Designing an antibody Fv against a YlxR domain protein

The target is a YlxR domain-containing protein from Bacillota: MKKKTPPMRICVGCGELCNKKEMLRIVASPEGTIAIDRTGKAAGRGAYIEPKAECFETAYKAKRLERSLKRAVSADIYENLKAELGLNEAE

The starting Fv, with its heavy (HC) and light (LC) chains each numbered sequentially: VH: QVQLQQSGAELMNPGASVKISCKSTGYTFTDYYMEWVKQRPGHGLEWMGEIDTLEGSTNHNEKFKGKAIFTADASSNTAYMELSSLTSEDSAVYYCARESGFKLGGFDYWGQGTLVTVSA VL: DVLMTQTPLSLPVSLGDQASISCRSSQTLDFSPDDSSLEWYLQKPGQSPKLLIYKASNRLSGVPDRVSGSGSGTDFTLKISRVEAEDLGVYYCFQDVPLPLTFGGGTKLEIK

Co-folded model of the target and the binder:
């Protein structure tokens, strides 16, 4: 099918444009709450990440969520993201 | 080549509303946040807020919440800011600017500015 | 909100002089190694602002080597090693983490 471009966002892990539907959205609300947004419509600044170990590790090490969400991101939030992406092998 | 073209200068009466446009060319409009900045003489630059040009979600500087409304039309590659209940405090140059993303920082391309003058 | 304080407010120079502009933030702008959320803009008379430096010390493409940024934490500096006419205008520092985003008050670089 020609003409229709799927909605794309930059993955904060690899830095490449990826299909938004294949990524997880993290949102920083105006009140400062950071959460996974499964609706795609939560108010606030969003960031997108592919559900891949290498993308998570790059984003964590390089503080890509902080840059993208425009606020501090605690280690707890990164751990919750890792679990939601299914990347906790030690569990 | 990236370009942001804003609508022309506006002379407005107090209490009126004005809508400023910012048309993008030379890049994929929906890949970047659009930012809005106010510059009054003697007051420097103030960040007003931003819009996700794909999803339509917004963030405001609290100072401008209720004053400014941001919208985007992906089909025309155009972002808009509407200012309501205009007063002399709203007389300023208003810029749109593209947020550069996490690889850089700041706003890498700016519109030429739109002068809004609110008569006394 | 992060307060951004620039000094001096006005910096008169002769062409060929070195110029130095200070920007202080009310809280640290460092959130990772080598990654400060601090930018510098130049606004020439009659023009919109232009990005010069991102992440405290990285020059945008096309910015001459005589313009450099440095600093970390809460203290940042922009230096111009030999001022040319094209460098004249108002310099703004800017922080882009956290929200709300804030600019410094500006420093006007002008001829004595």
């Amino acid at each position: 099918m020609k003409k229709k471009t799927p909605p794309m966002r930059i993955c904060v892990g690899c830095g490449e444009l990826c299909n938004k539907k294949e990524m997880l959205r993290i949102v920083a609300s105006p009140e400062g709450t950071i959460a996974i947004d499964r609706t795609g419509k939560a108010a606030g600044r969003g960031a997108y990440i592919e559900p891949k170990a290498e993308c998570f590790e790059t984003a964590y090490k390089a503080k890509r969520l902080e840059r993208s969400l425009k606020r501090a991101v605690s280690a707890d939030i990164y751990e919750n993201l890792k679990a939601e992406l299914g990347l906790n092998e030690a569990e | 080549q990236v370009q942001l073209q804003q609508s022309g200068a506006e002379l407005m009466n107090p209490g009126a509303s004005v809508k400023i446009s910012c048309k993008s060319t030379g890049y994929t409009f929906t890949d970047y946040y659009m930012e809005w900045v106010k510059q009054r003489p003697g007051h420097g630059l103030e960040w007003m807020g931003e819009i996700d040009t794909l999803e339509g979600s917004t963030n405001h500087n609290e100072k401008f919440k209720g004053k400014a409304i941001f919208t985007a039309d992906a089909s025309s590659n155009t972002a808009y800011m509407e200012l309501s209940s205009l007063t002399s405090e709203d007389s300023a140059v208003y810029y749109c600017a593209r947020e550069s993303g996490f690889k850089l920082g700041g706003f890498d391309y700016w519109g030429q500015g739109t002068l809004v003058t609110v008569s006394a | 909100d992060v307060l951004m304080t620039q000094t001096p407010l006005s910096l008169p120079v002769s062409l060929g002089d070195q110029a130095s502009i200070s920007c202080r933030s009310s809280q640290t702008l460092d959130f990772s190694p080598d990654d400060s959320s601090l930018e510098w803009y130049l606004q020439k008379p009659g023009q919109s602002p232009k990005l010069l430096i991102y992440k405290a010390s990285n020059r945008l493409s096309g910015v001459p080597d005589r313009v450099s940024g440095s600093g970390s934490g809460t203290d940042f500096t922009l230096k111009i090693s030999r001022v040319e006419a094209e460098d004249l205008g108002v310099y703004y520092c800017f922080q882009d983490v956290p929200l709300p985003l804030t600019f410094g008050g500006g420093t006007k670089l002008e001829i004595k």

All structures and binding effects here are computed predictions, not laboratory measurements.

Round 1. If you tried HC L104->Q, LC D96->P and LC V97->T, what would you expect for binding? Result: a large predicted decline, so the starting design remains the incumbent. LC P96 keeps a backbone hydrogen bond to the target's K70 but loses the aspartate's salt bridges to R67 and K70, the likeliest cost. LC T97 also loses contact with target R71, and HC Q104 finds no steady partner.

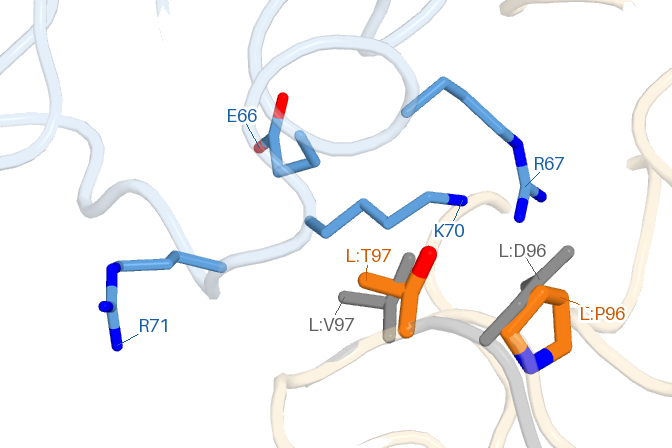
LC V97->T and D96->P beside target E66, R67, K70 and R71, with old side chains gray, new ones orange and target residues blue. Here and below, any dashes link polar atoms that lie close in one sampled model; the text counts only contacts that most of the models share.

Round 2. Is HC L54->Q with LC F31->L a predicted improvement over the incumbent? Result: yes, and both substitutions are carried forward. HC Q54 still packs against target R9, and its amide adds hydrogen bonds to K20 and the M8 backbone that leucine cannot make. LC L31 keeps target K63 and R67 but gives up E66. The new hydrogen bonds plausibly explain the gain, though neither substitution is tested alone.

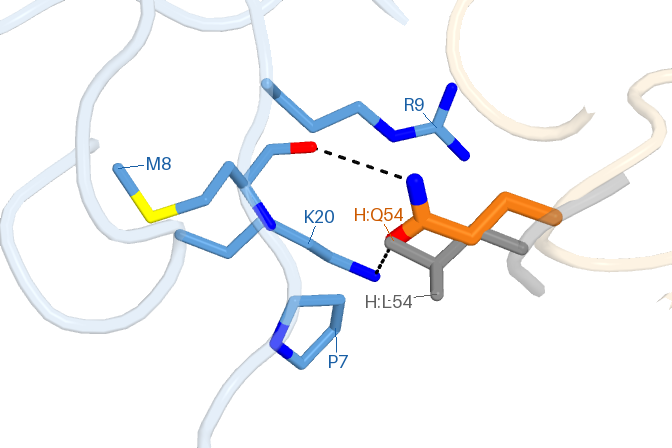
HC L54->Q beside target P7, M8, R9 and K20.

Round 3. True or false: adding HC S57->N, LC S32->T and LC S37->A leaves predicted binding about equal? Result: false; the variant does better and becomes the incumbent. LC T32 packs against target A62 and K63, where serine had no steady contact, so its extra methyl group may help. HC N57 and LC A37 only graze the target.

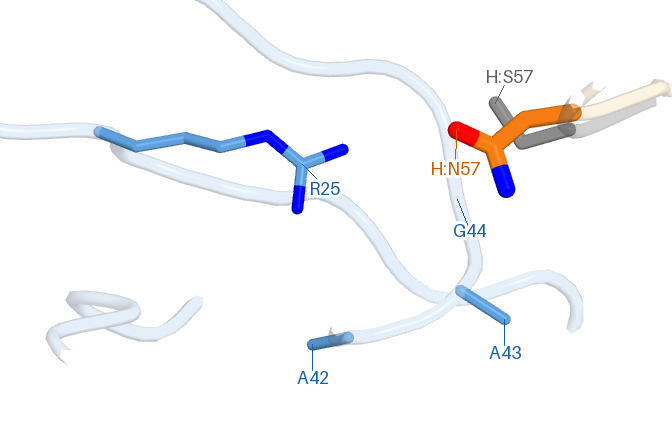
HC S57->N beside target R25, A42, A43 and G44.

Round 4. What is the net effect of HC D31->L and LC P98->Q? Result: a predicted gain, and both join the incumbent. HC D31 only brushed the target's L17, whereas leucine packs against it, a hydrophobic pairing that could account for the improvement. LC Q98 stays peripheral, and neighbouring LC V97 loosens its contact with target K70.

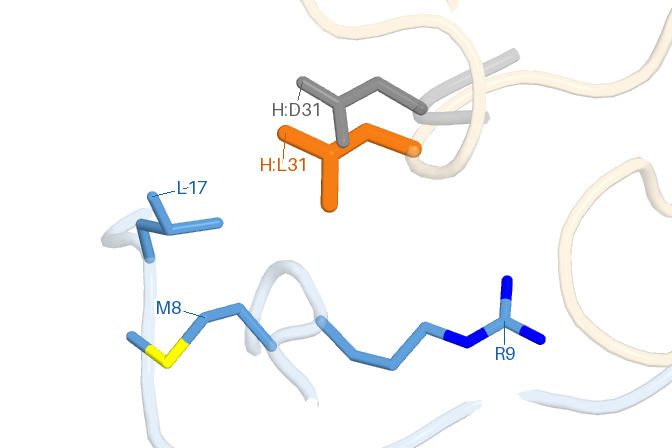
HC D31->L beside target M8, R9 and L17.

Round 5. Do HC L31->F, HC E55->R and LC S36->N enhance predicted affinity? Result: no, it is diminished, and the incumbent stays. HC E55 formed salt bridges with target R9 and K20. Arginine puts positive charge near both and near R25, probably outweighing its new hydrogen bond to the G40 backbone. HC F31 adds contact with target M8, while LC N36 remains marginal.

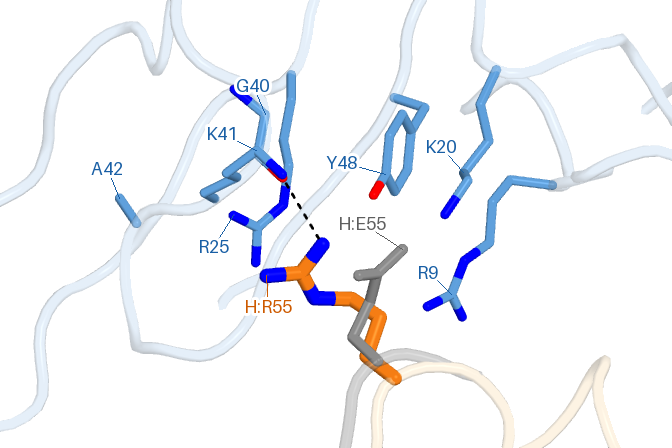
HC E55->R beside target R9, K20, R25, G40 and Y48.

Round 6. What would you anticipate from HC Y33->K with HC D52->A? Result: a predicted decline, so neither is kept. HC Y33 lay against target R45 and hydrogen-bonded to the G46 backbone; lysine loses that bond and brings like charge to R45. HC A52 forfeits the salt bridge to target R9, and HC Q54 loses both hydrogen bonds. Either substitution could be responsible.

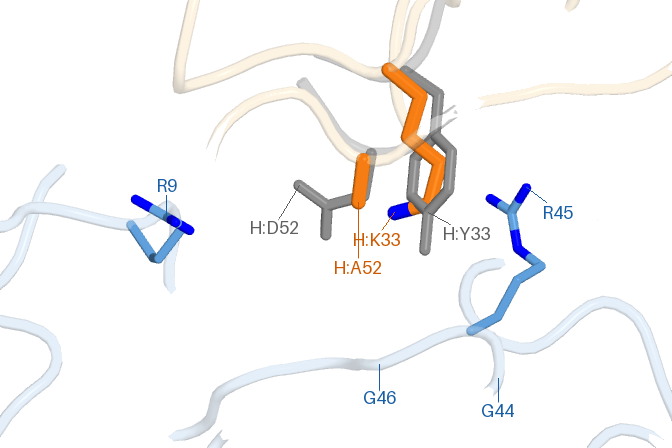
HC Y33->K and D52->A beside target R9, G44, R45 and G46.

Round 7. Does HC L31->I with HC E35->D improve on the incumbent? Result: no, it is predicted to be on par, and the incumbent holds. Isoleucine packs against target L17 as leucine does, and HC E35 had only a faint contact with R45 to lose. A few contacts elsewhere lapse without evident cost, including the salt bridge from HC E99 to target K70.

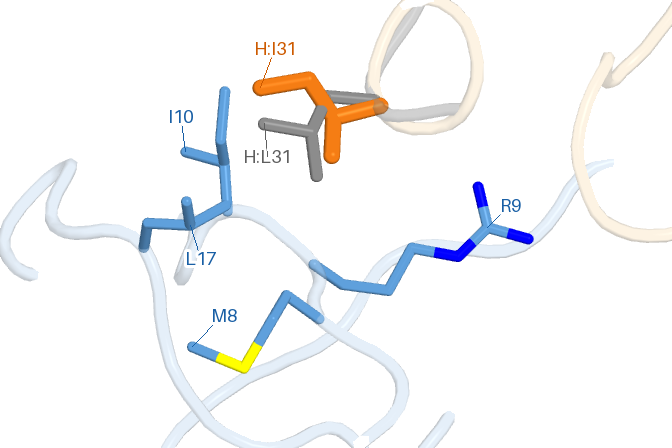
HC L31->I beside target M8, R9, I10 and L17.

Round 8. True or false: a variant with HC K103->Q and LC D96->E binds about as well as the incumbent? Result: true in the prediction, so nothing changes. LC E96 loses a backbone hydrogen bond but, unlike the earlier proline, preserves the salt bridges to target R67 and K70, suggesting that charge is what matters here. HC Q103 gives up lysine's packing and hydrogen bond at target G15, which seem dispensable.

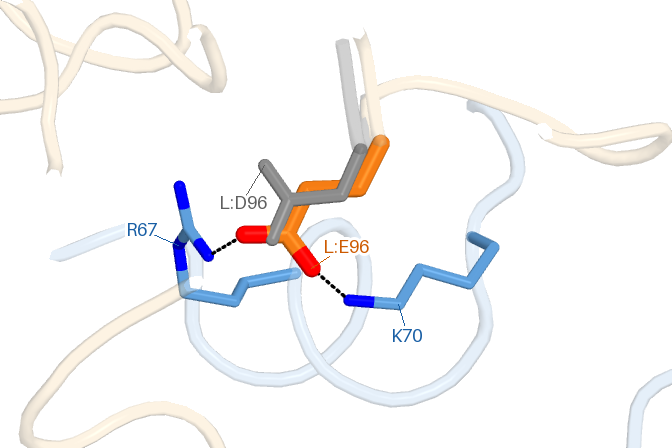
LC D96->E beside target R67 and K70.

Round 9. What is the net effect of HC D52->L and HC L104->Y? Result: a predicted loss, and both are dropped. HC Y104, like leucine, scarcely reaches target R67. HC L52 abandons the salt bridge to R9, and HC Q54 trades its hydrogen bonds to M8 and K20 for one to R9. Both replacements of HC D52 coincide with disruption at HC Q54, so the aspartate may help organize this loop.

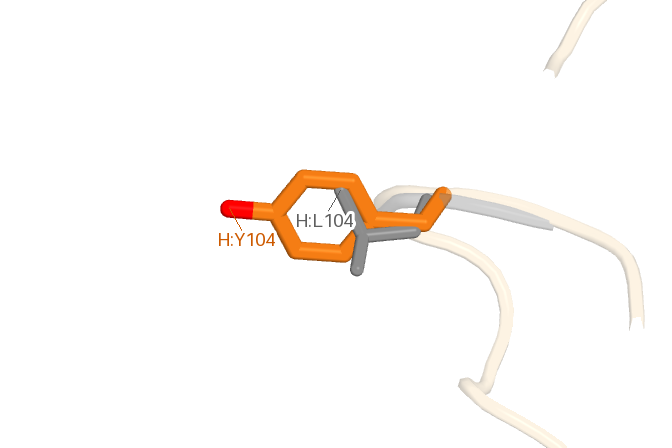
HC L104->Y, with no target residue close enough to be drawn.

Round 10. Do HC L31->Y, HC Q54->Y and LC T32->E enhance predicted affinity? Result: no, it is greatly diminished, and the incumbent stays. HC Y54 packs against target P7 and K20 but loses glutamine's hydrogen bonds. HC Y31 adds target M8, and LC E32 trades A62 for a salt bridge with K63. Elsewhere, HC E55 loses its bridge to target R9 and LC D96 its bridge to R67. The lost polar contacts probably outweigh the additions.

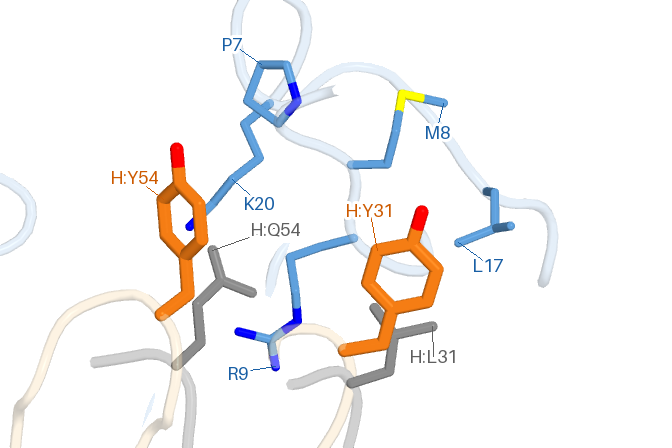
HC Q54->Y and L31->Y beside target P7, M8, R9, L17 and K20.

Round 11. What would you expect from HC N57->S and LC V97->S? Result: essentially no predicted change, so the incumbent is retained. Both positions only skim the target before and after, HC 57 near G44 and LC 97 near E66, K70 and R71. Since restoring HC S57 costs nothing apparent, the gain in round 3 more likely came from the light chain.

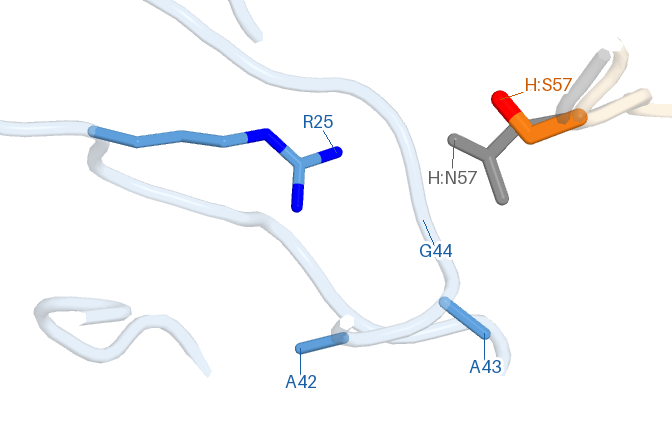
HC N57->S beside target R25, A42, A43 and G44.

Round 12. Is HC F102->V with LC T32->N an improvement? Result: no, it is a predicted step backward and is discarded. HC F102 spans the target's I10, V12, G15, R64 and R67, while valine reaches only V12, and neighbouring HC K103 lets go of G15. A large ring appears to suit this broad patch, although LC N32 also loses target A62 and may share the blame.

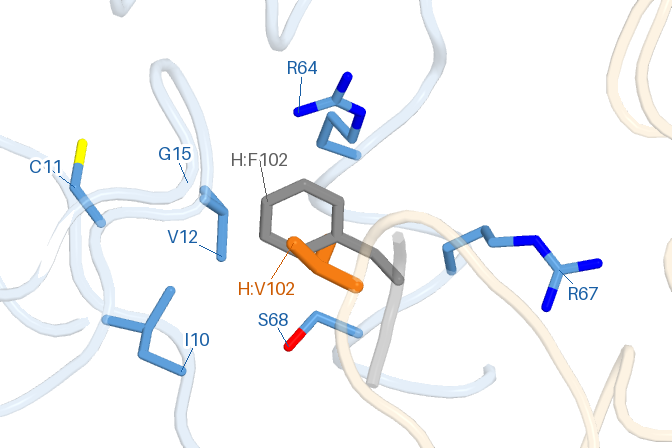
HC F102->V beside target I10, V12, G15, R64 and R67.

Round 13. True or false: HC E55->D with LC L99->F binds about as well as the incumbent? Result: true, as modelled, and the incumbent stands. The shorter HC D55 keeps the salt bridge to target R9 but loses K20. LC F99 retains its packing and backbone hydrogen bond at K70 and adds contact with R45, while HC Y33 loses its bond to G46. These changes may cancel or may each matter little.

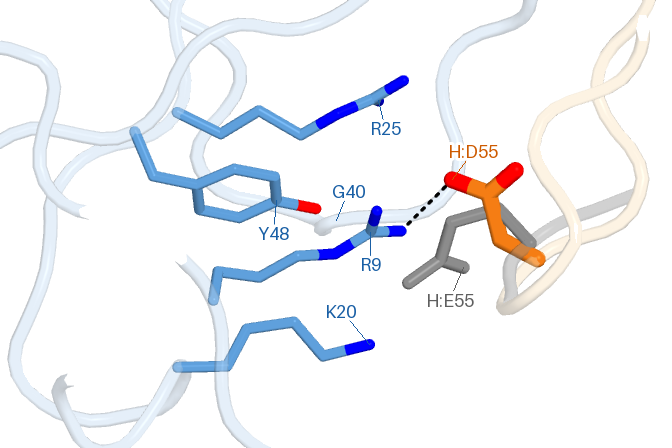
HC E55->D beside target R9, K20, R25, G40 and Y48.

Round 14. What is the net effect of HC F102->S, HC K103->Q and LC L31->M? Result: a predicted loss, so none is kept. HC S102 exchanges the ring's whole patch for target S68, and LC D96 loses its bridge to R67. LC M31 adds target E66, while HC Q103 again loosens from G15. That glutamine was tolerated in round 8, making the missing phenylalanine the main suspect.

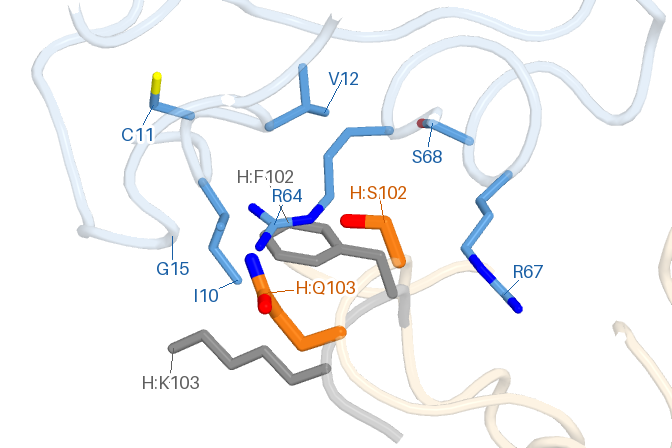
HC F102->S and K103->Q beside target I10, V12, G15, R64, R67 and S68.

Round 15. Do HC N59->R and HC E99->R enhance predicted affinity? Result: no, it falls sharply, and the incumbent stays. HC R99 replaces salt bridges to target R45 and K70 with like-charge encounters. HC R59, where asparagine hardly made contact, hydrogen-bonds to the target's L69 backbone but sits close to R45 and R71. Repulsion is the likely cause, and HC F102 and K103 lose contacts too.

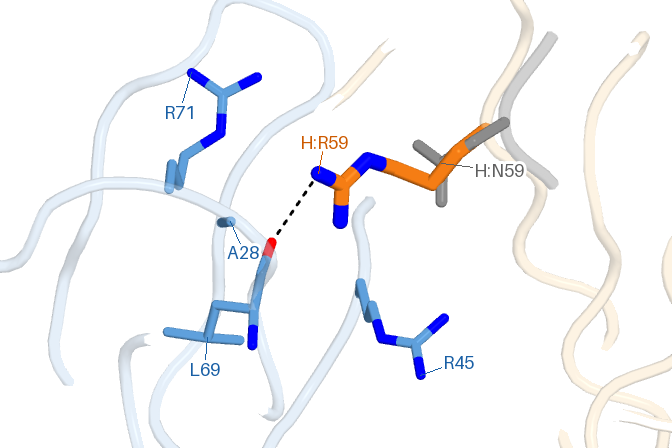
HC N59->R beside target A28, R45, L69 and R71.

Round 16. What would you anticipate from HC N57->L and LC L99->I? Result: essentially no predicted change, and neither is adopted. HC L57 remains at the fringe, near target R25 and G44. LC I99 keeps both the packing and the hydrogen bond at target K70. That bond joins two backbones, which may explain why different hydrophobic side chains serve.

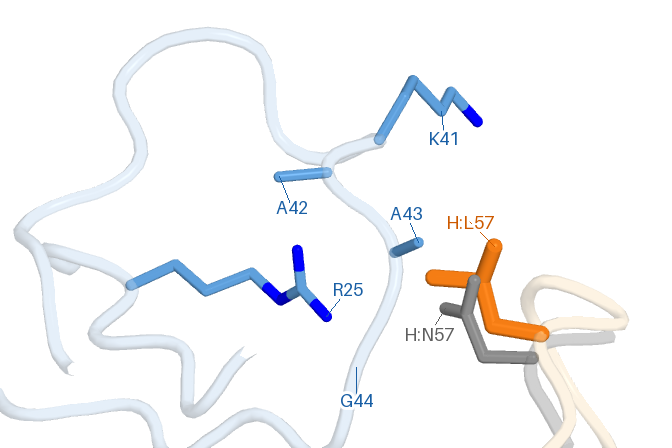
HC N57->L beside target R25, K41, A42, A43 and G44.

Round 17. Do HC L31->E, HC Y33->N and LC D35->Q improve on the incumbent? Result: no, they are a predicted step backward and are dropped. HC E31 still contacts target L17, but HC N33 largely withdraws from R45 and loses the bond to G46. LC Q35 swaps a salt bridge with R67 for a hydrogen bond to the A62 backbone. HC E55 and E99 each lose a salt bridge as well, so the cost cannot be pinned on one substitution.

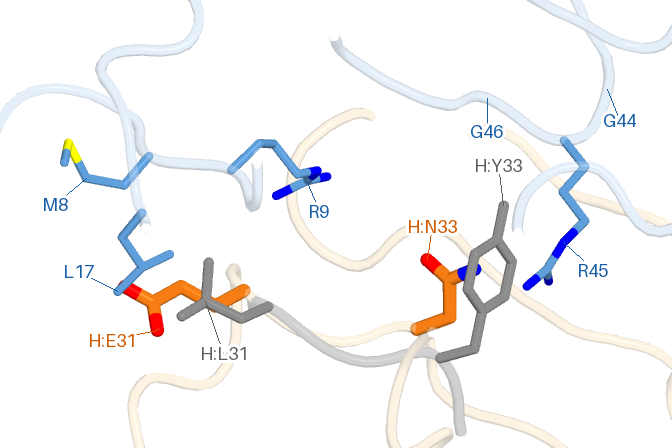
HC L31->E and Y33->N beside target M8, R9, L17, G44, R45 and G46.

The best design is the incumbent from round 4, carrying HC D31->L, L54->Q and S57->N with LC F31->L, S32->T, S37->A and P98->Q. It is predicted to bind far better than the start, with a confidently modelled interface.

Its sequence: VH: QVQLQQSGAELMNPGASVKISCKSTGYTFTLYYMEWVKQRPGHGLEWMGEIDTQEGNTNHNEKFKGKAIFTADASSNTAYMELSSLTSEDSAVYYCARESGFKLGGFDYWGQGTLVTVSA VL: DVLMTQTPLSLPVSLGDQASISCRSSQTLDLTPDDSALEWYLQKPGQSPKLLIYKASNRLSGVPDRVSGSGSGTDFTLKISRVEAEDLGVYYCFQDVQLPLTFGGGTKLEIK

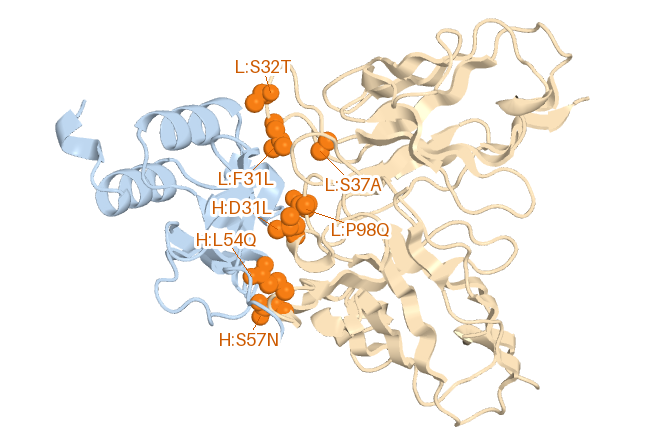
The final complex, with the target pale blue, the binder pale orange and side chains that differ from the start as orange spheres.

What does this target want? Its binding face is rich in arginine and lysine, and the predictions favor meeting it with acids: HC E50 and E99 for R45, HC D52 and E55 for R9 and K20, and LC D35 and D96 for R67 and K70. Either acid appears acceptable at HC 55 and LC 96.

Around those charges, the predictions favor aromatic rings at HC Y33 and F102, a hydrogen-bonding glutamine at HC 54, leucine or isoleucine at HC 31 against target L17, and threonine at LC 32 against A62 and K63. LC 99 accepts several hydrophobic side chains while its backbone binds target K70, and HC 57 looks permissive. Since substitutions always came in groups, these preferences are inferences. The predictions argue against neutralizing the key acids, shrinking the two rings, or placing new positive charge near the target's R9 and R45.